Engineer: The target is an SCP2 domain-containing protein from Halobacteria.

Target sequence: MSSFPSEEWVESAATALAADEQFARASRAFSTTIRFDFGETACAFGVDEGELTVYDDPELVSWAFALRAPETVWQQMLSETPPAPYHDLLGAWLRGDLVLEGDLKTAIQHLRALKRTLEVFREVDDE

Starting binder sequence: SGAVVAEVRGDVAVQKSTLKILTKKGFLSKQEAIDVVDSMVVQLDLDKKELKKELGDKKEAEQVEKDFNGFMKSLKDHVNN

Backbone model:
């Protein structure tokens, strides 16, 4: 059994996102590379015409944008009933607790896909 | 399909608010916001077409067409003010 943000949890989360049809629909019109940085662990994946590629070594990936926050911020955002500022990415970002690095335009173009990503990660519970 | 349309309506509202906040704060130029909306409109058009193919009821498909065209127009109007 694995808990957030273990490497095993990250692999499970990436696998779940790769299989998620709502994410595929939200992302089918674009190609990008996204990094999620959970503190001591990270994942990176590419989206190409709605198909997701999970990279083996996120530290070797050239990403278009990255979402970075401490583990404790992610724990709140990924909890079953997140507190109001952490129920979506914008709230955490405006507080300064979540950092968006890189191509802001591309990140904003994909807000629906990012919202679905957060929903999928929540279902990969660390219980 | 009504649940999907309601979710997309909420998403469009968030997208418009985000674009307004980011352009006001100087994180996006007006041209960058226009580019974002153009991409969002393409994505919504594809969603519209796919959802209509899943619907067996012609009246429902016509309503989806109207709702999504409204979402797309709303986004374009928002950024081109």

Analyst: All structures and outcomes here are computed predictions, with none measured experimentally.

Engineer: How do the binder swaps L19K and D47A change binding?

Analyst: They are predicted to erode it severely, leaving no reliable bound pose. D47A removes helix 2's salt bridges to target R28 and R112, while L19K puts a charge on helix 1 near the target's hydrophobic I108. Either could be responsible.

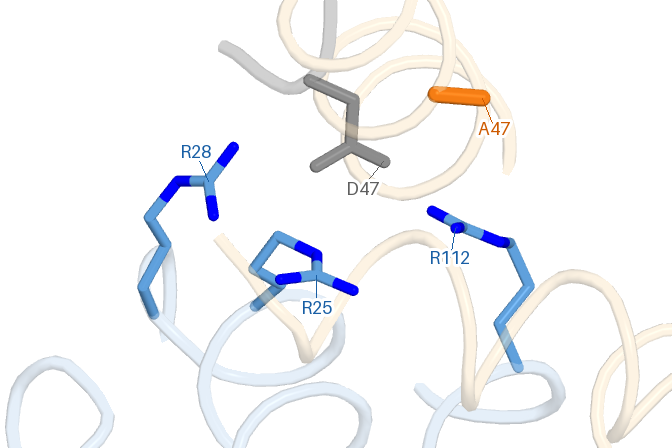
D47A is overlaid on the earlier pose, with the old side chain gray, the new one orange and target R25, R28 and R112 blue. Only one of the repeated predictions is pictured each time, with dashes for its possible hydrogen bonds; the text goes by what most predictions agree on, which may be fewer bonds.

Engineer: Can you help me understand how D47Q affects recognition?

Analyst: Predicted recognition is essentially the same. Glutamine trades the salt bridges for a hydrogen bond to target R112, and binder Q43 gains hydrogen bonds to the target backbone at R28 and A29, which may compensate. The starting design remains the running best.

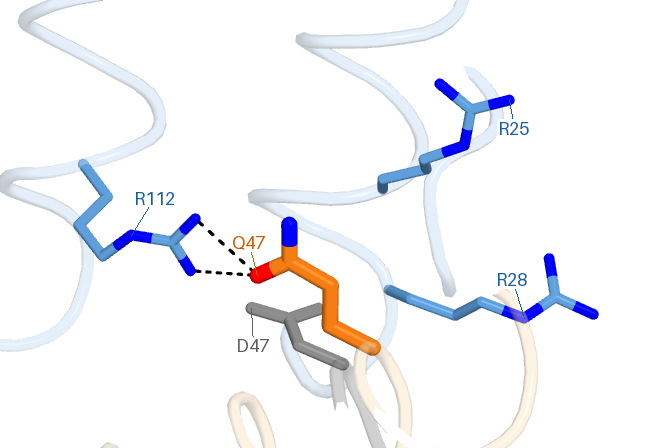
D47Q is shown with target R25, R28 and R112.

Engineer: How does L28K fare compared with the running best?

Analyst: It fares far worse in the predictions, with no dependable placement on the target. L28, in a binder loop, rests against target L104, and charged lysine is probably a poor partner for that nonpolar surface.

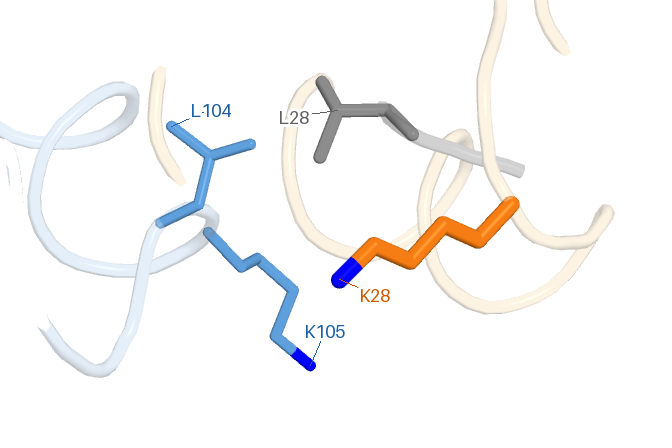
L28K is overlaid on the earlier pose beside target L104 and K105.

Engineer: Should I expect L22N with L46V to boost binding?

Analyst: No, expect a steep decline and no clear pose. L22 on helix 1 lies against target W93 and I108, and L46 on helix 2 meets target A29. Polar asparagine plausibly spoils the first patch, though the swaps aren't separated here.

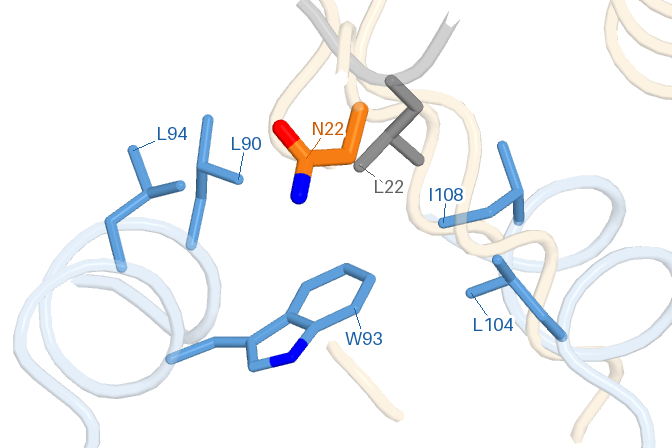
L22N is overlaid on the earlier pose among target L90, W93, L94, L104 and I108.

Engineer: Briefly, what does L19I do to binding?

Analyst: It boosts predicted binding and gives a new running best. Both side chains only graze target I108, so the direct contact doesn't explain the gain. Elsewhere, binder Q43 picks up a hydrogen bond to target H110.

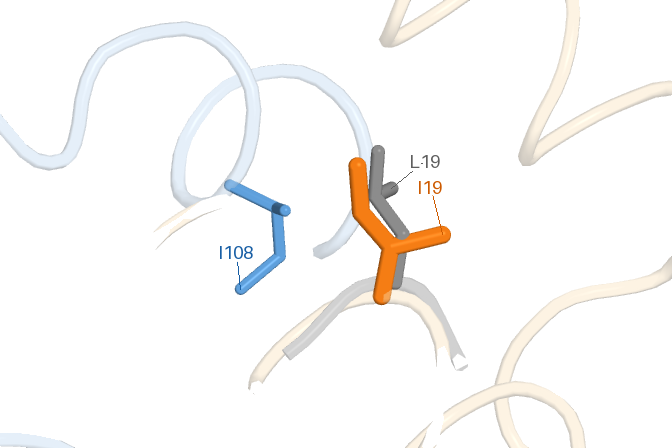
L19I is shown with target I108.

Engineer: What effect does V36I have on recognition?

Analyst: Modelled recognition improves, and the swap is carried forward. This helix 2 position still contacts target K105, I108 and Q109, and the extra carbon probably fills the space better. Binder S39 and Q43 also settle against target F30, although the hydrogen bond to target H110 goes.

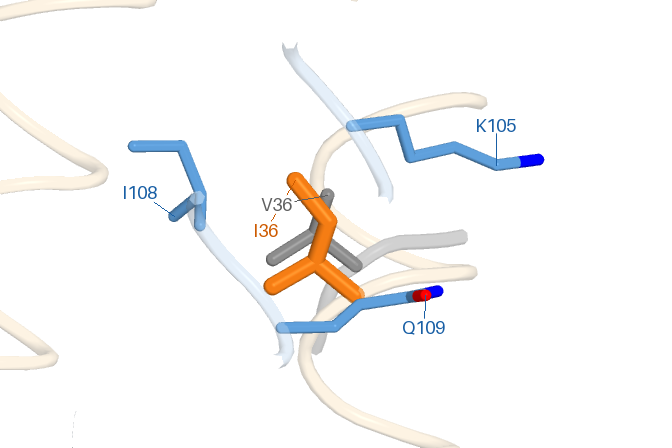
V36I is shown with target K105, I108 and Q109.

Engineer: How does the D47N variant compare?

Analyst: It is predicted to fare about equally, so D47 stays. The salt bridge to target R112 gives way to hydrogen bonds with target R28 and the backbone of R25, while binder E7 gains a salt bridge to that same R25. As with glutamine, new polar contacts seem to offset the lost charge.

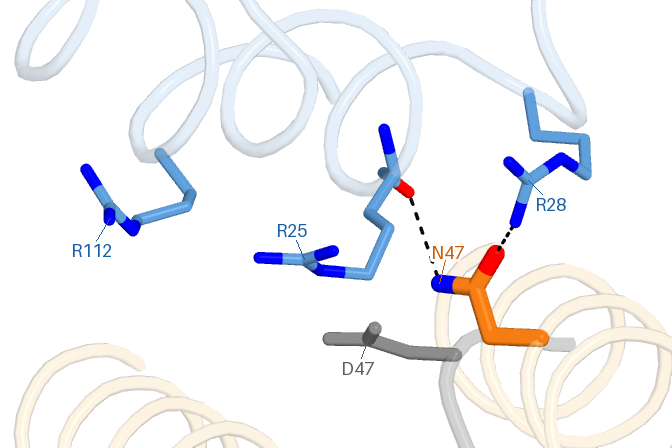
D47N is shown with target R25, R28 and R112.

Engineer: Is a boost likely from D35K with E50K?

Analyst: No, expect a large decline, with no trustworthy pose. Binder D35 pairs with target K105, while E50 only brushes target R25. Both helix 2 swaps point positive charge at positive target residues, so repulsion is a likely cause, though each swap's share is unknown.

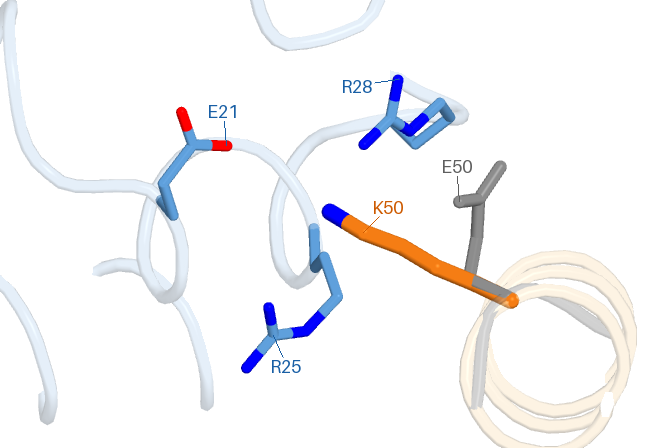
E50K is overlaid on the earlier pose near target E21, R25 and R28.

Engineer: Explain how I36V with S39N changes binding.

Analyst: The pair erodes predicted binding. Valine keeps the same neighbours but undoes the earlier favorable swap. Binder N39 still meets target Q109, yet neither it nor binder Q43 now rests on target F30. The return to valine could account for the decline, so asparagine's own effect is unclear.

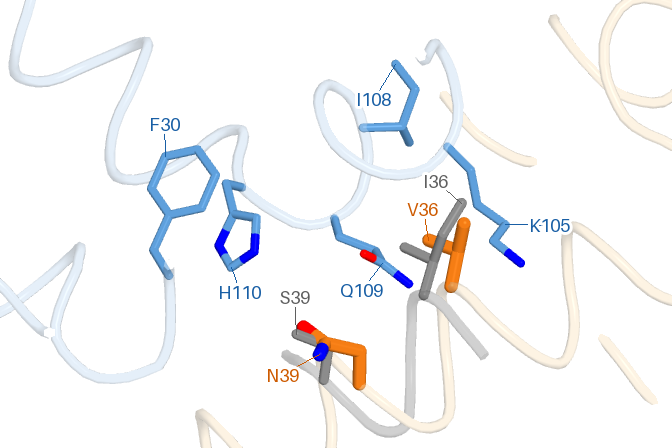
I36V and S39N are shown with target F30, K105, I108, Q109 and H110.

Engineer: I wonder how D11A affects recognition.

Analyst: Recognition is predicted to suffer. D11 on helix 1 forms salt bridges with target R112 and K115. Alanine still touches that arginine but cannot pair with either charge, which suggests the carboxylate is what matters here.

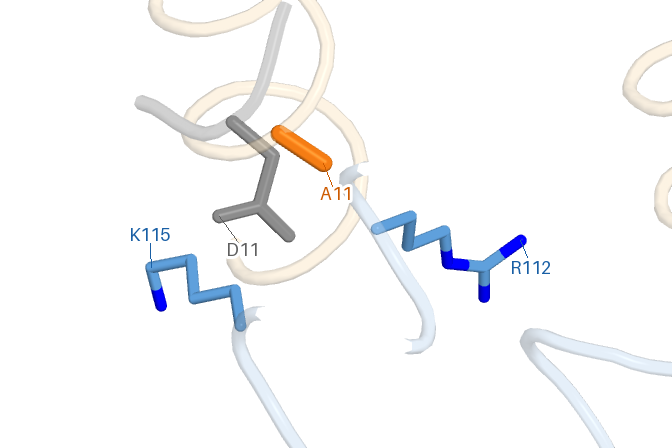
D11A is shown with target R112 and K115.

Engineer: Could you describe how L22Q fares against the running best?

Analyst: Far worse by prediction, and without a convincing pose. The binder's leucine nestles among target L90, W93 and I108, where an amide would probably shed water without finding good hydrogen-bond partners. This time the loss traces to position 22 alone.

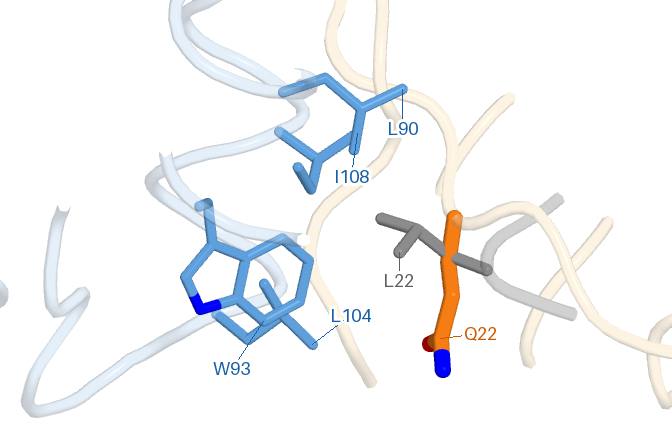
L22Q is overlaid on the earlier pose among target L90, W93, L104 and I108.

Engineer: Should I expect I36V with D47S to strengthen binding?

Analyst: No, expect a sharp decline. Valine again offers less bulk to the same target residues. Serine loses the salt bridge to target R112 and hardly reaches it or R25, so it may be too short to substitute as the amides do. Binder Q43 gains hydrogen bonds to the target backbone, but they don't rescue the pair.

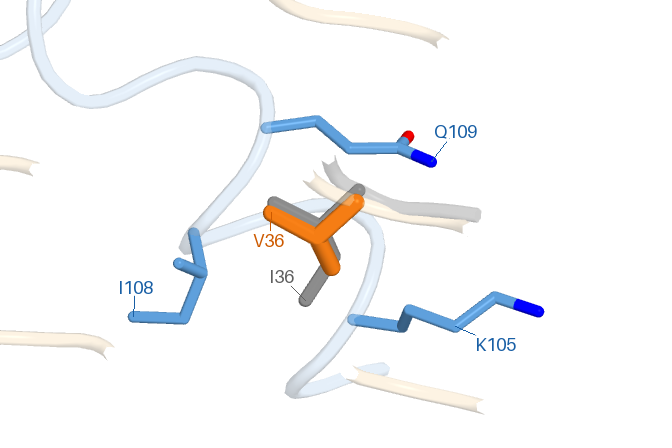
I36V is shown with target K105, I108 and Q109.

Engineer: How do M40W and E50H change binding?

Analyst: They boost computed binding, and both join the running best. On helix 2, methionine contacts only target I108, whereas tryptophan spreads over I108, Q109 and L111 and hydrogen-bonds to the backbone of the first two. Histidine leans on target R28, where glutamate merely skimmed R25. The large ring with its NH donor looks well suited, but either swap could supply the gain.

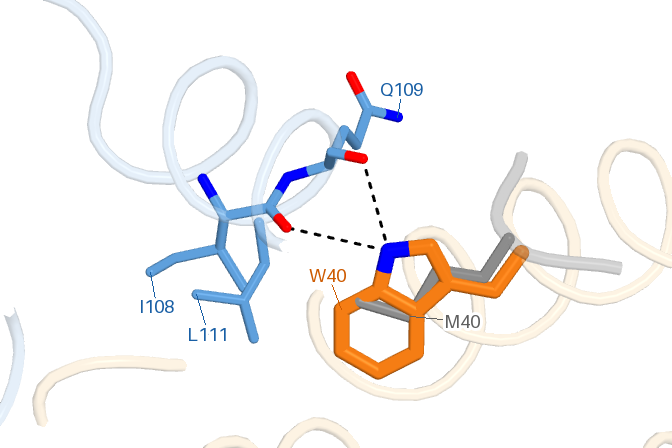
M40W is shown with target I108, Q109 and L111.

Engineer: Help me understand what Q15L does to recognition.

Analyst: It looks essentially unchanged in the predictions, so Q15 stays. On helix 1, glutamine lies against target R112, while leucine just grazes target I108. Binder E7 trades a salt bridge with target R25 for one with K115, and binder T18 gains contact with target I108, so the changes may cancel.

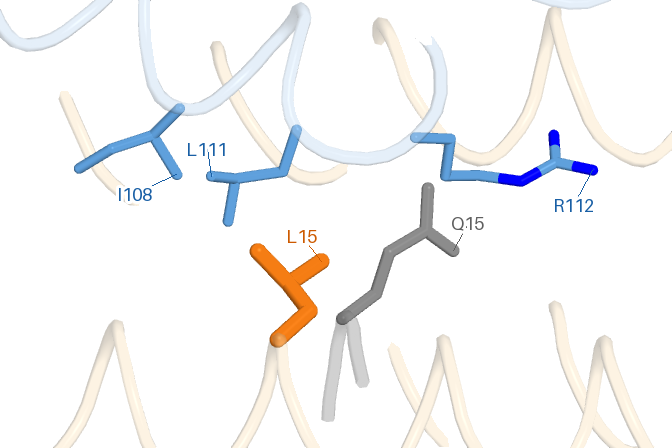
Q15L is shown with target I108, L111 and R112.

Engineer: How does a variant with E7R and W40L fare?

Analyst: It is predicted to fare far worse. E7 on helix 1 pairs with target R25 and R112; arginine finds target E119 instead, but sits near the positive K115 and R116. Leucine at binder position 40 keeps only the contact with target Q109 and loses the backbone hydrogen bonds. Repulsion and lost packing may both contribute.

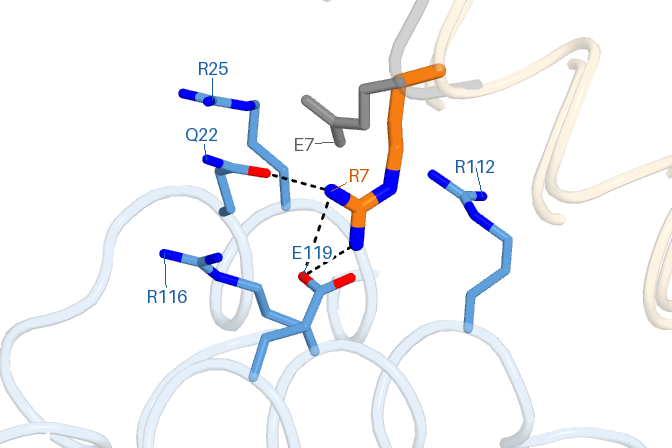
E7R is shown with target Q22, R25, R112, R116 and E119.

Engineer: Would you expect I19R to boost binding?

Analyst: No, expect a large drop, with no settled pose. Isoleucine has only marginal contact with target I108, so lost packing hardly explains it. A long, charged side chain may be hard to accommodate there or may disturb the binder's fold, which would also fit the round containing L19K.

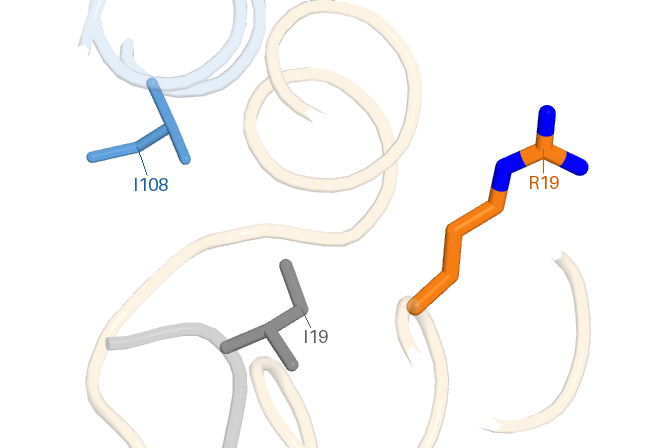
I19R is overlaid on the earlier pose beside target I108.

Engineer: How do L22F and L46P change binding?

Analyst: They erode modelled binding. Phenylalanine keeps target W93 and I108 but exchanges L90 for L104, and binder position 46 shifts from target A29 to R25. The ring may fit less well, or proline may distort helix 2; this round cannot tell which.

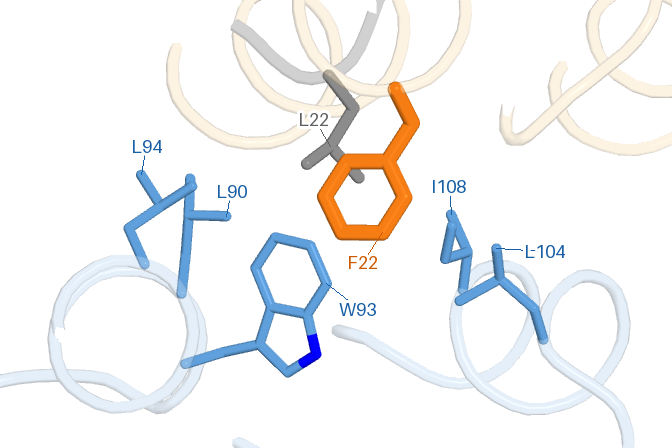
L22F is shown with target L90, W93, L94, L104 and I108.

Engineer: What is the effect of L46S on recognition?

Analyst: Predicted recognition improves, and the swap is kept. Leucine touches target A29, while serine makes no lasting target contact, so the benefit is probably indirect. Binder Q43 gains a hydrogen bond to target R112, and binder E32 and S39 meet target K105 and F30, respectively. However, binder E7 and D35 lose their respective salt bridges to target R112 and K105, so the contacts give no clear explanation.

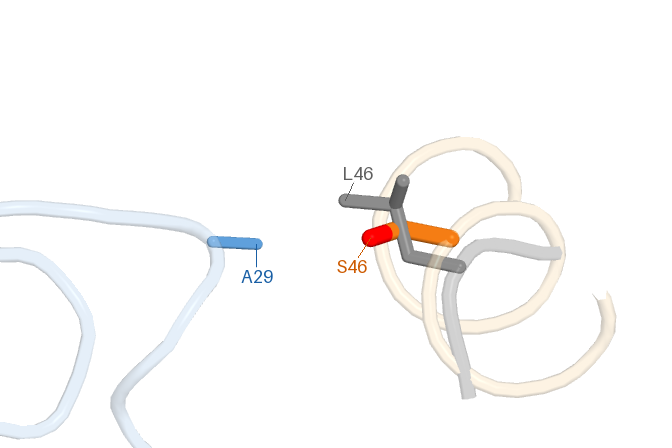
L46S is shown with target A29.

Engineer: Which design is best overall?

Analyst: The one carrying L19I, V36I, M40W, L46S and E50H. It is predicted to bind far better than the start, with a confidently modelled interface.

Final binder sequence: SGAVVAEVRGDVAVQKSTIKILTKKGFLSKQEAIDIVDSWVVQLDSDKKHLKKELGDKKEAEQVEKDFNGFMKSLKDHVNN

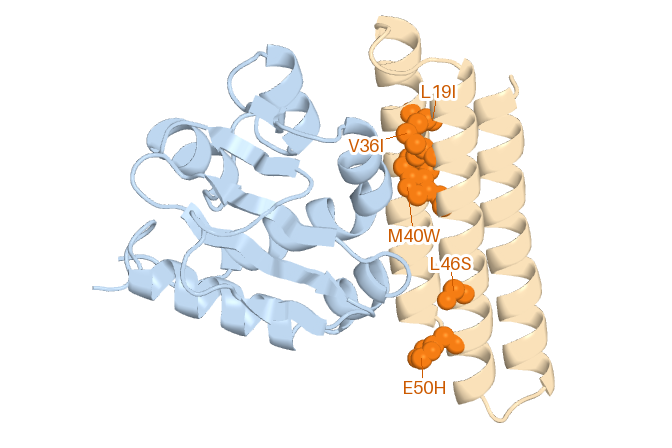
The final complex shows the target in pale blue and the binder in pale orange, with side chains that differ from the start as orange spheres.

Engineer: What does this target want from a binder?

Analyst: The predictions favor a hydrophobic centre. That means leucine at binder position 22 against target L90, W93 and I108, leucine at 28 against target L104, and isoleucine rather than valine at 36 against target K105 and I108. Binder W40, covering target I108, Q109 and L111, is favored together with binder H50 beside target R28. Isoleucine at 19 and serine at 46 also help, despite little direct contact.

Around that centre, they favor acidic or polar partners for the target's positive residues: binder D11 for target R112 and K115, binder E7 for target R25, and binder D47 for target R28 and R112. Asparagine or glutamine serves about as well at 47.

They argue against a polar side chain at binder position 22, positive charge at 19 or 28, and removing the acid at 11. Positive residues at 7, 35 and 50, alanine or serine at 47, leucine at 40 and proline at 46 also look risky, though that evidence comes only from paired swaps.